# Substitutions in an antibody Fv against an SRPBCC family protein

The target was an SRPBCC family protein from Bacteroidota, possibly a single domain of it: MIIKSNYKKTPYSEIELFNICKDLNNAIKYLPSEVENINTDSDNLSFTVKGMGNIALRISNRVENNLVQMVPEGKTPFPFTLNIHIRPDGNTSECQFEIDANLNPLMQMMASRPLQNLVNMMAEKISEKKD

The starting Fv, with heavy and light chains each numbered sequentially: VH: QVQLQESGPGLVKPSETLSLTCTVSGYSIISGINANWIRQPFGKGLEWMGYINYDENRYFNPSLKNRVTISRDTSKNQFSLKLSSVTAADTAVYYCARVLFIGWMSYWGQGTTVTVSS VL: DIQMTQSPSSLSASVGDRVTITCRASQDIDNGLNWYQQKPGKAPKLLIYYADFLESGVPSRFSGSGSGTDYTFTISSLQPEDIATYFCQQGYSLQATFGGGTKLEIK

Computed backbone of the complex, before any changes:
């Protein structure tokens, strides 16, 4: 099951946005404000989502100015990838968050709205002007 | 913390409709609210009655079909169960339980006992 | 629908014993198997989800294992507070189904 945000216009060039996203210490720029217990380094991110528990991710792939891909760190109930897609838009860029998950029938029914809301929130957060 | 609480009449007469409400509190981050209704006759196992998704898609136990109605009121964070044409066999503890995003029935109400008797 | 066969239906053991409970599904449920503890007069409490993940706050003496159709729940060293009925539940299909339960007592 693939769940995507719309492409959202950002205040950054594709180069700037990629440099932000490729370093997971910058994940606060797109994590929903409701997450807790955030821990990061350049390649790793962990946090807690109320109602979903602890999530730990590592970067599995970087494509210059185009893609940052993350996978779960350690044991997970289902395999998934989190993709940050970046494309140029004149002097700025557009960003799309994508979750690609291998879910059983019950998980697909239960999780599709929460996952859609999550990717939409992350895309919205990164599109905001930040200090 | 997420909390669920069942409420409704503890006594229902045969042939009438059992009506219960589950109130959810402590949940706010992702607007999807879903619930299962499960019942347990005294000293017996658990029977799943039905499920409602945040998109208002409903699924029911075939053994209870045509008698079960499940609905929700998102403005009150509430789910409702109606079971029509009740008999003494419907006497049980009734639970609502919420499924987490990747978990299963992690949040259960305390249960409410419904007795079907004249 | 998916039938869950849980055994034994009752079990007596001494404090400190290793306790094992099994569930078999009528079809492959791809680790979509959960374990619940229910103490008398209380709602069920989730202990193990997705075959072998321990729910937050659950003691490490509880564990789950298995795959496909065959799943096992283990208490490594039985404690007095573990007196309860234990249920498995498949969360693979839309229609949740529960095992018949195992009533655990202390000798």
């Amino acid at each position: 099951m693939i769940i995507k945000s719309n492409y959202k216009k950002t205040p950054y060039s594709e180069i700037e946005l990629f440099n932000i996203c490729k370093d997971l210490n910058n994940a606060i720029k797109y994590l929903p404000s409701e997450v807790e217990n955030i821990n990061t380094d350049s390649d790793n991110l962990s946090f807690t989502v109320k109602g979903m528990g602890n999530i730990a991710l590592r970067i599995s792939n970087r494509v210059e100015n185009n893609l940052v891909q993350m996978v779960p760190e350690g044991k997970t109930p289902f395999p998934f990838t989190l993709n940050i897609h970046i494309r140029p838009d004149g002097n700025t860029s557009e960003c799309q968050f994508e979750i690609d998950a291998n879910l059983n029938p019950l998980m697909q029914m239960m999780a599709s709205r929460p996952l859609q809301n999550l990717v939409n929130m992350m895309a919205e957060k990164i599109s905001e002007k930040k200090d | 913390q997420v909390q669920l609480q069942e409420s409704g009449p503890g006594l229902v007469k045969p042939s009438e409709t059992l009506s219960l409400t589950c109130t959810v509190s402590g949940y706010s981050i992702i607007s999807g609210i879903n619930a299962n209704w499960i019942r347990q006759p005294f000293g017996k196992g658990l029977e799943w009655m039905g499920y409602i998704n945040y998109d208002e898609n409903r699924y029911f136990n075939p053994s209870l079909k045509n008698r079960v109605t499940i609905s929700r009121d998102t403005s009150k964070n509430q789910f409702s169960l109606k079971l029509s044409s009740v008999t003494a066999a419907d006497t049980a503890v009734y639970y609502c339980a919420r499924v987490l995003f990747i978990g299963w029935m992690s949040y259960w109400g305390q249960g409410t006992t419904v007795t079907v008797s004249s | 629908d998916i039938q869950m066969t849980q055994s034994p239906s009752s079990l007596s053991a001494s404090v400190g014993d290793r306790v094992t409970i099994t569930c078999r599904a009528s079809q492959d449920i791809d680790n979509g198997l959960n374990w619940y503890q229910q103490k008398p007069g209380k709602a069920p409490k989730l202990l193990i989800y997705y075959a072998d993940f321990l729910e937050s706050g659950v003691p490490s003496r509880f564990s789950g294992s298995g795959s496909g159709t065959d799943y096992t729940f283990t208490i490594s060293s039985l404690q007095p507070e573990d007196i309860a009925t234990y249920f498995c539940q498949q969360g693979y299909s839309l229609q949740a189904t529960f095992g018949g339960g195992t009533k655990l007592e202390i000798k």

All structures and binding outcomes here were predicted, with no experimental measurements behind them.

## Light Tyr92Thr/Leu94Trp

In CDR-L3, light Tyr92 lay against target Asn104 and Pro105 and shared a backbone hydrogen bond with target Leu106. Light Leu94 touched target Leu106 and Met109. With threonine and tryptophan in their places, predicted affinity fell. The mutant could not be placed reliably on the target, so the cause remained unclear.

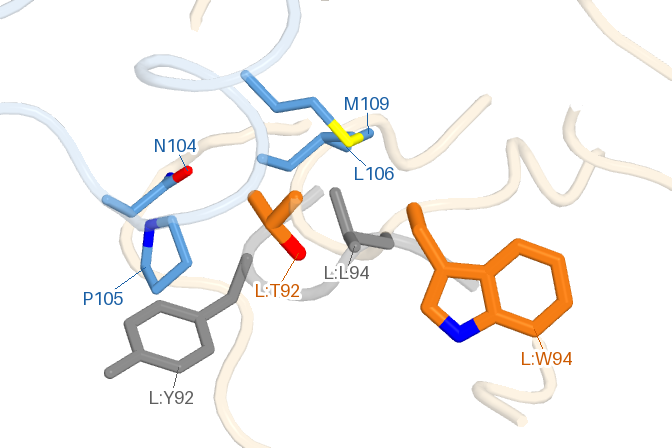
Light Tyr92Thr/Leu94Trp, with old side chains gray, new ones orange, and target Asn104, Pro105, Leu106 and Met109 blue. Only one of the repeated predictions is pictured each time, with dashes for its possible hydrogen bonds; only those that persist from model to model count as bonds in the text.

## Light Phe53Tyr/Tyr92Lys

This mutant added a hydroxyl to light Phe53, which covered target Lys75, Thr76 and Pro77 from CDR-L2, and replaced light Tyr92, beside target Pro105, with lysine. The pair was computed to be unfavorable. No dependable binding geometry emerged, and neither substitution could be singled out.

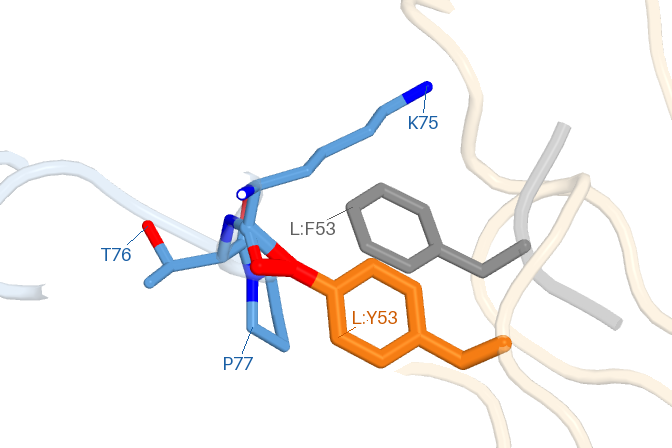
Light Phe53Tyr beside target Lys75, Thr76 and Pro77.

## Heavy Tyr59Phe/Ile102Trp

Heavy Tyr59 in CDR-H2 touched target Met109, and heavy Ile102 in CDR-H3 touched target Phe78. When they became phenylalanine and tryptophan, predicted affinity rose, and this mutant replaced the starting design as the baseline.

Heavy Phe59 kept its contact, while heavy Trp102 reached target Met52, Pro77 and Phe78, although heavy Phe101 lost target Leu115. The broad indole probably filled this hydrophobic patch better, but the two substitutions were not tested separately.

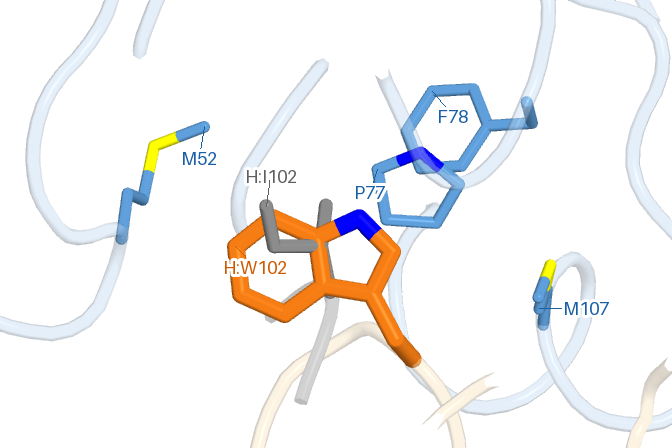
Heavy Ile102Trp among target Met52, Pro77, Phe78 and Met107.

## Light Phe53Gln

Glutamine replaced the light Phe53 ring lying along target Lys75, Thr76 and Pro77. Predicted affinity decreased sharply. There was no trustworthy model of the complex, but a flexible, polar amide plausibly could not replace the ring's flat packing surface.

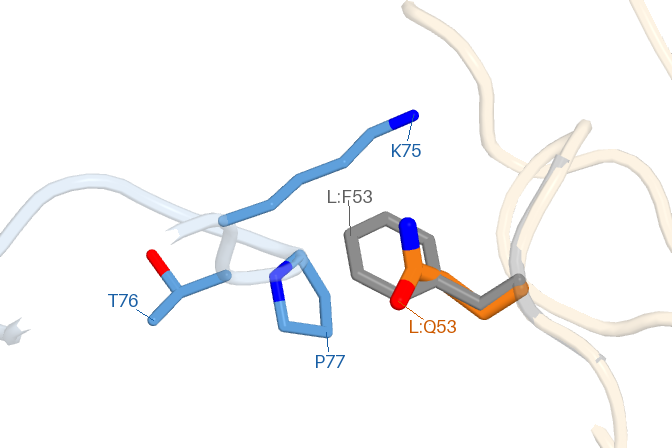
Light Phe53Gln laid onto the earlier design's pose, with target Lys75, Thr76 and Pro77.

## Light Gly91Trp/Leu94Thr

The backbone of light Gly91 hydrogen-bonded to target Asn104, while light Leu94 met target Leu106 and Met109. Changing them to tryptophan and threonine was expected to hurt.

Light Trp91 touched target Leu106, light Thr94 kept only target Met109, and the backbone hydrogen bonds from light positions 91 and 92 disappeared. The added bulk may have displaced the loop, or the smaller threonine may have given up useful packing.

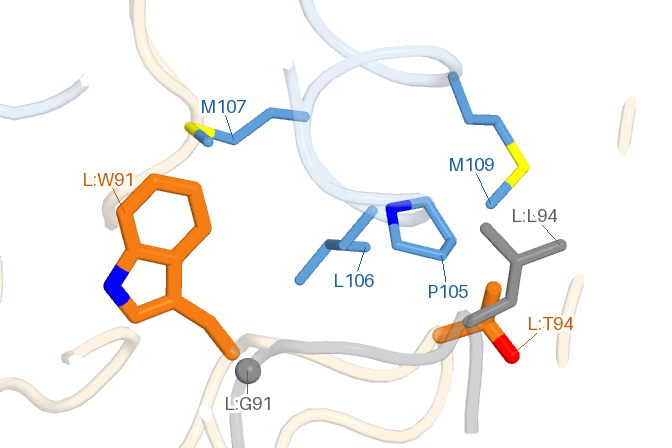
Light Gly91Trp/Leu94Thr near target Pro105, Leu106, Met107 and Met109.

## Heavy Phe101His / light Phe53Gln

Heavy Phe101, nestled against target Met52, Ala111 and Pro114, became histidine, and light Phe53, on the target's Lys75–Pro77 loop, became glutamine. The combination was computed to be strongly unfavorable and gave no reliable complex. Since the glutamine alone had already been very costly, histidine's effect could not be judged.

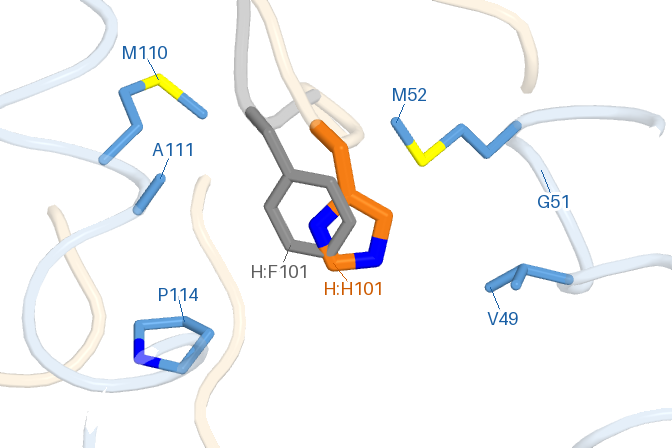
Heavy Phe101His with target Gly51, Met52, Ala111 and Pro114.

## Heavy Leu100Glu / light Gly91Ala

Glutamate replaced heavy Leu100, which only grazed target Gly51 and Met110, and alanine replaced light Gly91, whose backbone bonded to target Asn104. Predicted affinity increased, and both substitutions entered the baseline.

Light Ala91 kept the hydrogen bond, heavy Glu100 just brushed target Met110, and heavy Trp102 lost target Pro77. These contacts did not explain the gain. Alanine may have stiffened its loop, or glutamate may have suited a loosely packed position.

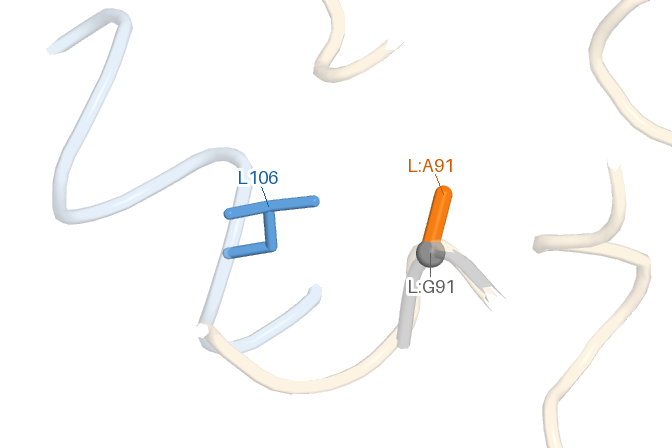
Light Gly91Ala next to target Leu106.

## Light Phe53Asp

Aspartate put a negative charge where light Phe53 had spanned target Lys75, Thr76 and Pro77. Predicted affinity fell. The new side chain formed a salt bridge with the lysine but no longer reached the other residues, suggesting that an ion pair did not repay the lost ring packing.

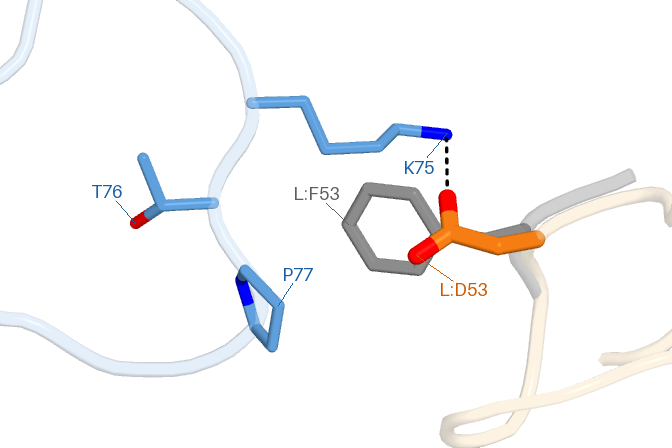
Light Phe53Asp alongside target Lys75, Thr76 and Pro77.

## Heavy Trp102Met / light Asp52Leu

In this baseline, heavy Trp102 rested on target Phe78, and light Asp52 formed a salt bridge with target Lys75. Substituting methionine and leucine, respectively, was computed to be unfavorable. Heavy Met102 touched target Phe78 and Met107, while light Leu52 found no stable partner. Losing the charge pair, the indole or both could have been responsible.

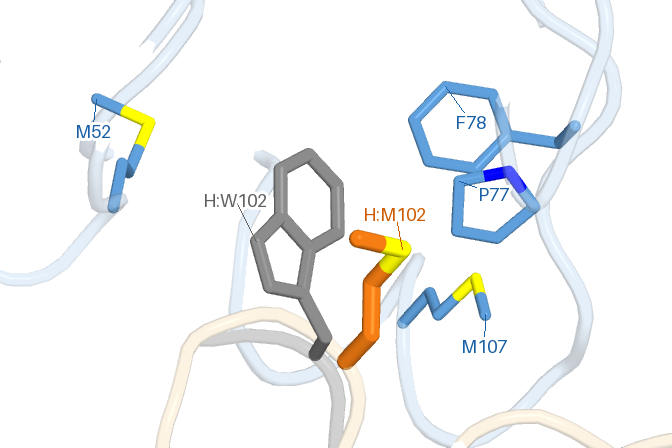
Heavy Trp102Met amid target Met52, Pro77, Phe78 and Met107.

## Light Tyr92Met

Light Tyr92, lying against target Asn104 and Pro105, was changed to methionine. This substitution was expected to hurt. The backbone hydrogen bond to target Leu106 and the contact with target Asn104 survived, but the proline contact did not. Aromatic rings stack well on proline, which likely gave tyrosine its advantage.

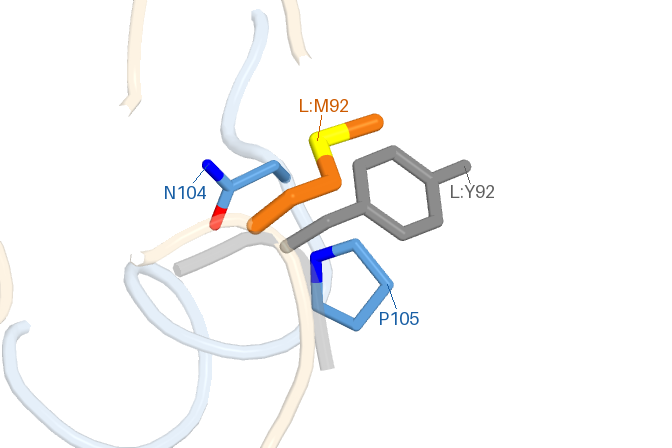
Light Tyr92Met with target Asn104 and Pro105.

## Heavy Tyr54Trp

In CDR-H2, heavy Tyr54 leaned on the target's helical residues Arg113 and Pro114. With tryptophan there, predicted affinity rose, and the mutant became the baseline.

Heavy Trp54 lay against target Arg113 and hydrogen-bonded to the backbone of target Met109. Heavy Ile33 gained contact with target Lys50 and Gly51, and heavy Phe101 formed a backbone hydrogen bond with that glycine. This apparent reseating may have outweighed losing heavy Asp55's salt bridge to target Arg113 and heavy Asn34's contact with target Met110.

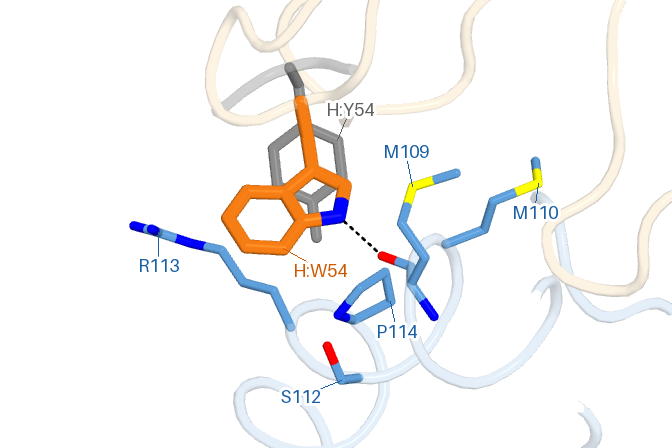
Heavy Tyr54Trp beside target Met109, Met110, Ser112, Arg113 and Pro114.

## Heavy Trp54Tyr/Val99Met

Heavy Trp54, engaged with target Met109 and Arg113, reverted to tyrosine, while heavy Val99, on target Met110, became methionine. Predicted affinity decreased.

Heavy Met99 additionally reached target Leu106, and CDR-H1 picked up target Pro114 and Asn117. However, the hydrogen bonds to target Met109 and Gly51 vanished along with heavy Ile33's packing, which probably mattered more.

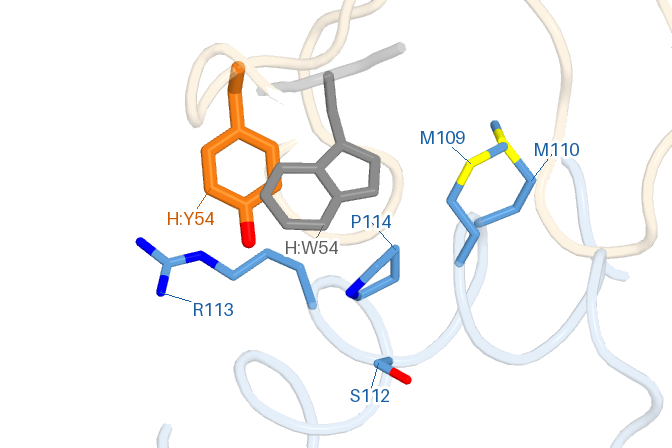
Heavy Trp54Tyr near target Met109, Arg113 and Pro114.

## Heavy Trp102Leu

Heavy Trp102 now sat among target Met52, Phe78, Met107, Ala111 and Leu115, and hydrogen-bonded to the backbone of target Met52. Replacing it with leucine was expected to hurt greatly.

Heavy Leu102 touched target Pro77, Phe78 and Met107, while heavy Ile33's packing and heavy Phe101's backbone bond were lost. Smaller and lacking a side-chain donor, leucine apparently could neither fill the pocket nor secure its edge.

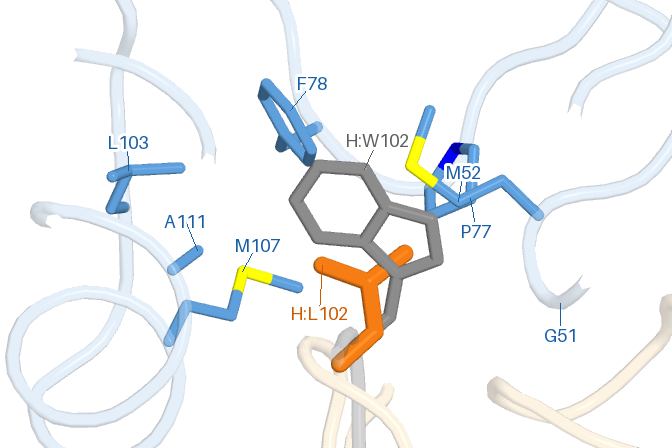
Heavy Trp102Leu among target Met52, Pro77, Phe78, Met107 and Ala111.

## Heavy Trp54Tyr/Trp102Leu

Heavy Trp54 and Trp102, bonded to the target backbone at Met109 and Met52, became tyrosine and leucine. Predicted affinity fell, though less steeply than with the leucine alone.

Both bonds disappeared. Heavy Tyr54 bonded instead to the backbone of target Arg113, and heavy Asp55 regained its salt bridge, perhaps cushioning the loss. The effects of the substitutions did not appear to be additive.

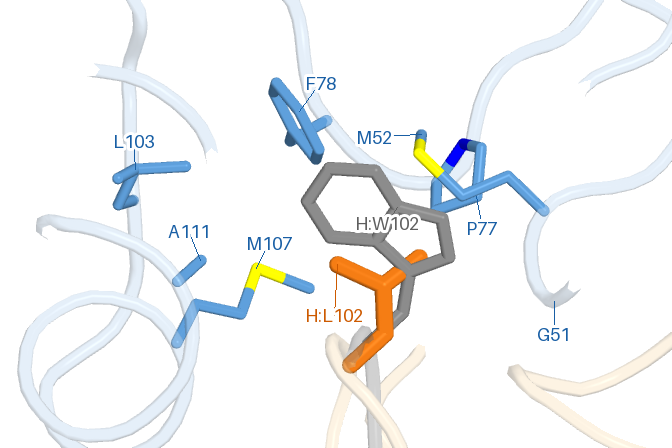
Heavy Trp102Leu in the double mutant, with target Met52, Pro77, Phe78 and Met107.

## Heavy Trp54Tyr/Phe101Leu

Tyrosine again replaced heavy Trp54 beside target Met109 and Arg113, while leucine replaced heavy Phe101, which touched target Gly51, Met52, Ala111 and Pro114. The result was a large decrease in predicted affinity.

Heavy Leu101 kept its other contacts but lost both packing and hydrogen bonding to target Gly51. Heavy Ile33 also disengaged, although heavy Asp55's salt bridge returned. The phenyl ring may have braced CDR-H3 against the target loop, but its contribution was not isolated.

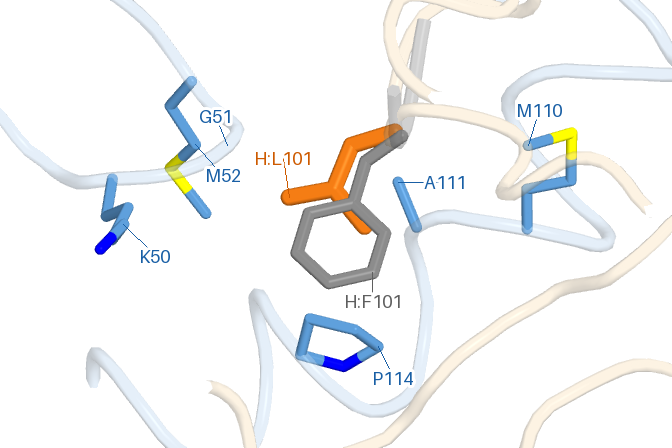
Heavy Phe101Leu with target Lys50, Gly51, Met52, Ala111 and Pro114.

## Heavy Tyr54Trp/Tyr59Phe/Leu100Glu/Ile102Trp with light Gly91Ala

The best design carried these five substitutions, and its predicted affinity was far above that of the starting Fv: VH: QVQLQESGPGLVKPSETLSLTCTVSGYSIISGINANWIRQPFGKGLEWMGYINWDENRFFNPSLKNRVTISRDTSKNQFSLKLSSVTAADTAVYYCARVEFWGWMSYWGQGTTVTVSS VL: DIQMTQSPSSLSASVGDRVTITCRASQDIDNGLNWYQQKPGKAPKLLIYYADFLESGVPSRFSGSGSGTDYTFTISSLQPEDIATYFCQQAYSLQATFGGGTKLEIK

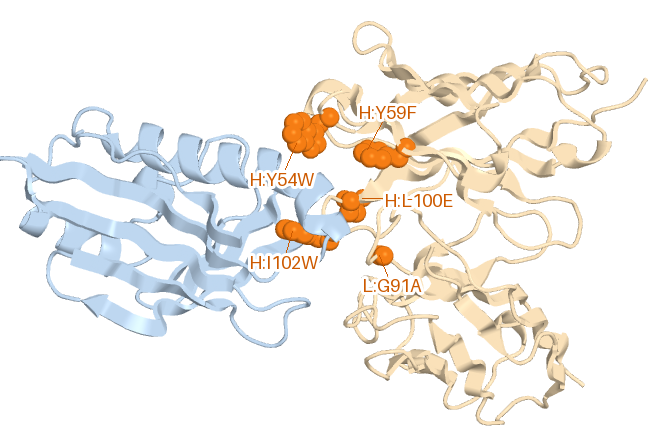
The whole final complex, with the target pale blue, the binder pale orange and the substituted side chains as orange spheres.

## What this target wants from a binder

The predictions favored large aromatic side chains that combined packing with hydrogen bonds to the target backbone. Tryptophan did this at heavy 102, in the hydrophobic pocket around target Met52, Phe78 and Met107, and at heavy 54, beside target Met109 and Arg113. Heavy Phe101 spanned target Gly51, Met52, Ala111 and Pro114, while heavy Tyr51, Phe59 and Val99 covered target Met109 and Met110.

On the light chain, the models preferred phenylalanine at 53 against target Lys75–Pro77 and tyrosine at 92 against target Pro105. Evidence for aspartate at light 52, a small residue at light 91, leucine at light 94 and glutamate at heavy 100 came only from paired substitutions.

The main change to avoid was trading the key rings for aliphatic, polar or charged side chains, which lowered predicted affinity even when a new salt bridge formed. Tryptophan at light 91 or 94 also appeared only in unfavorable mutants.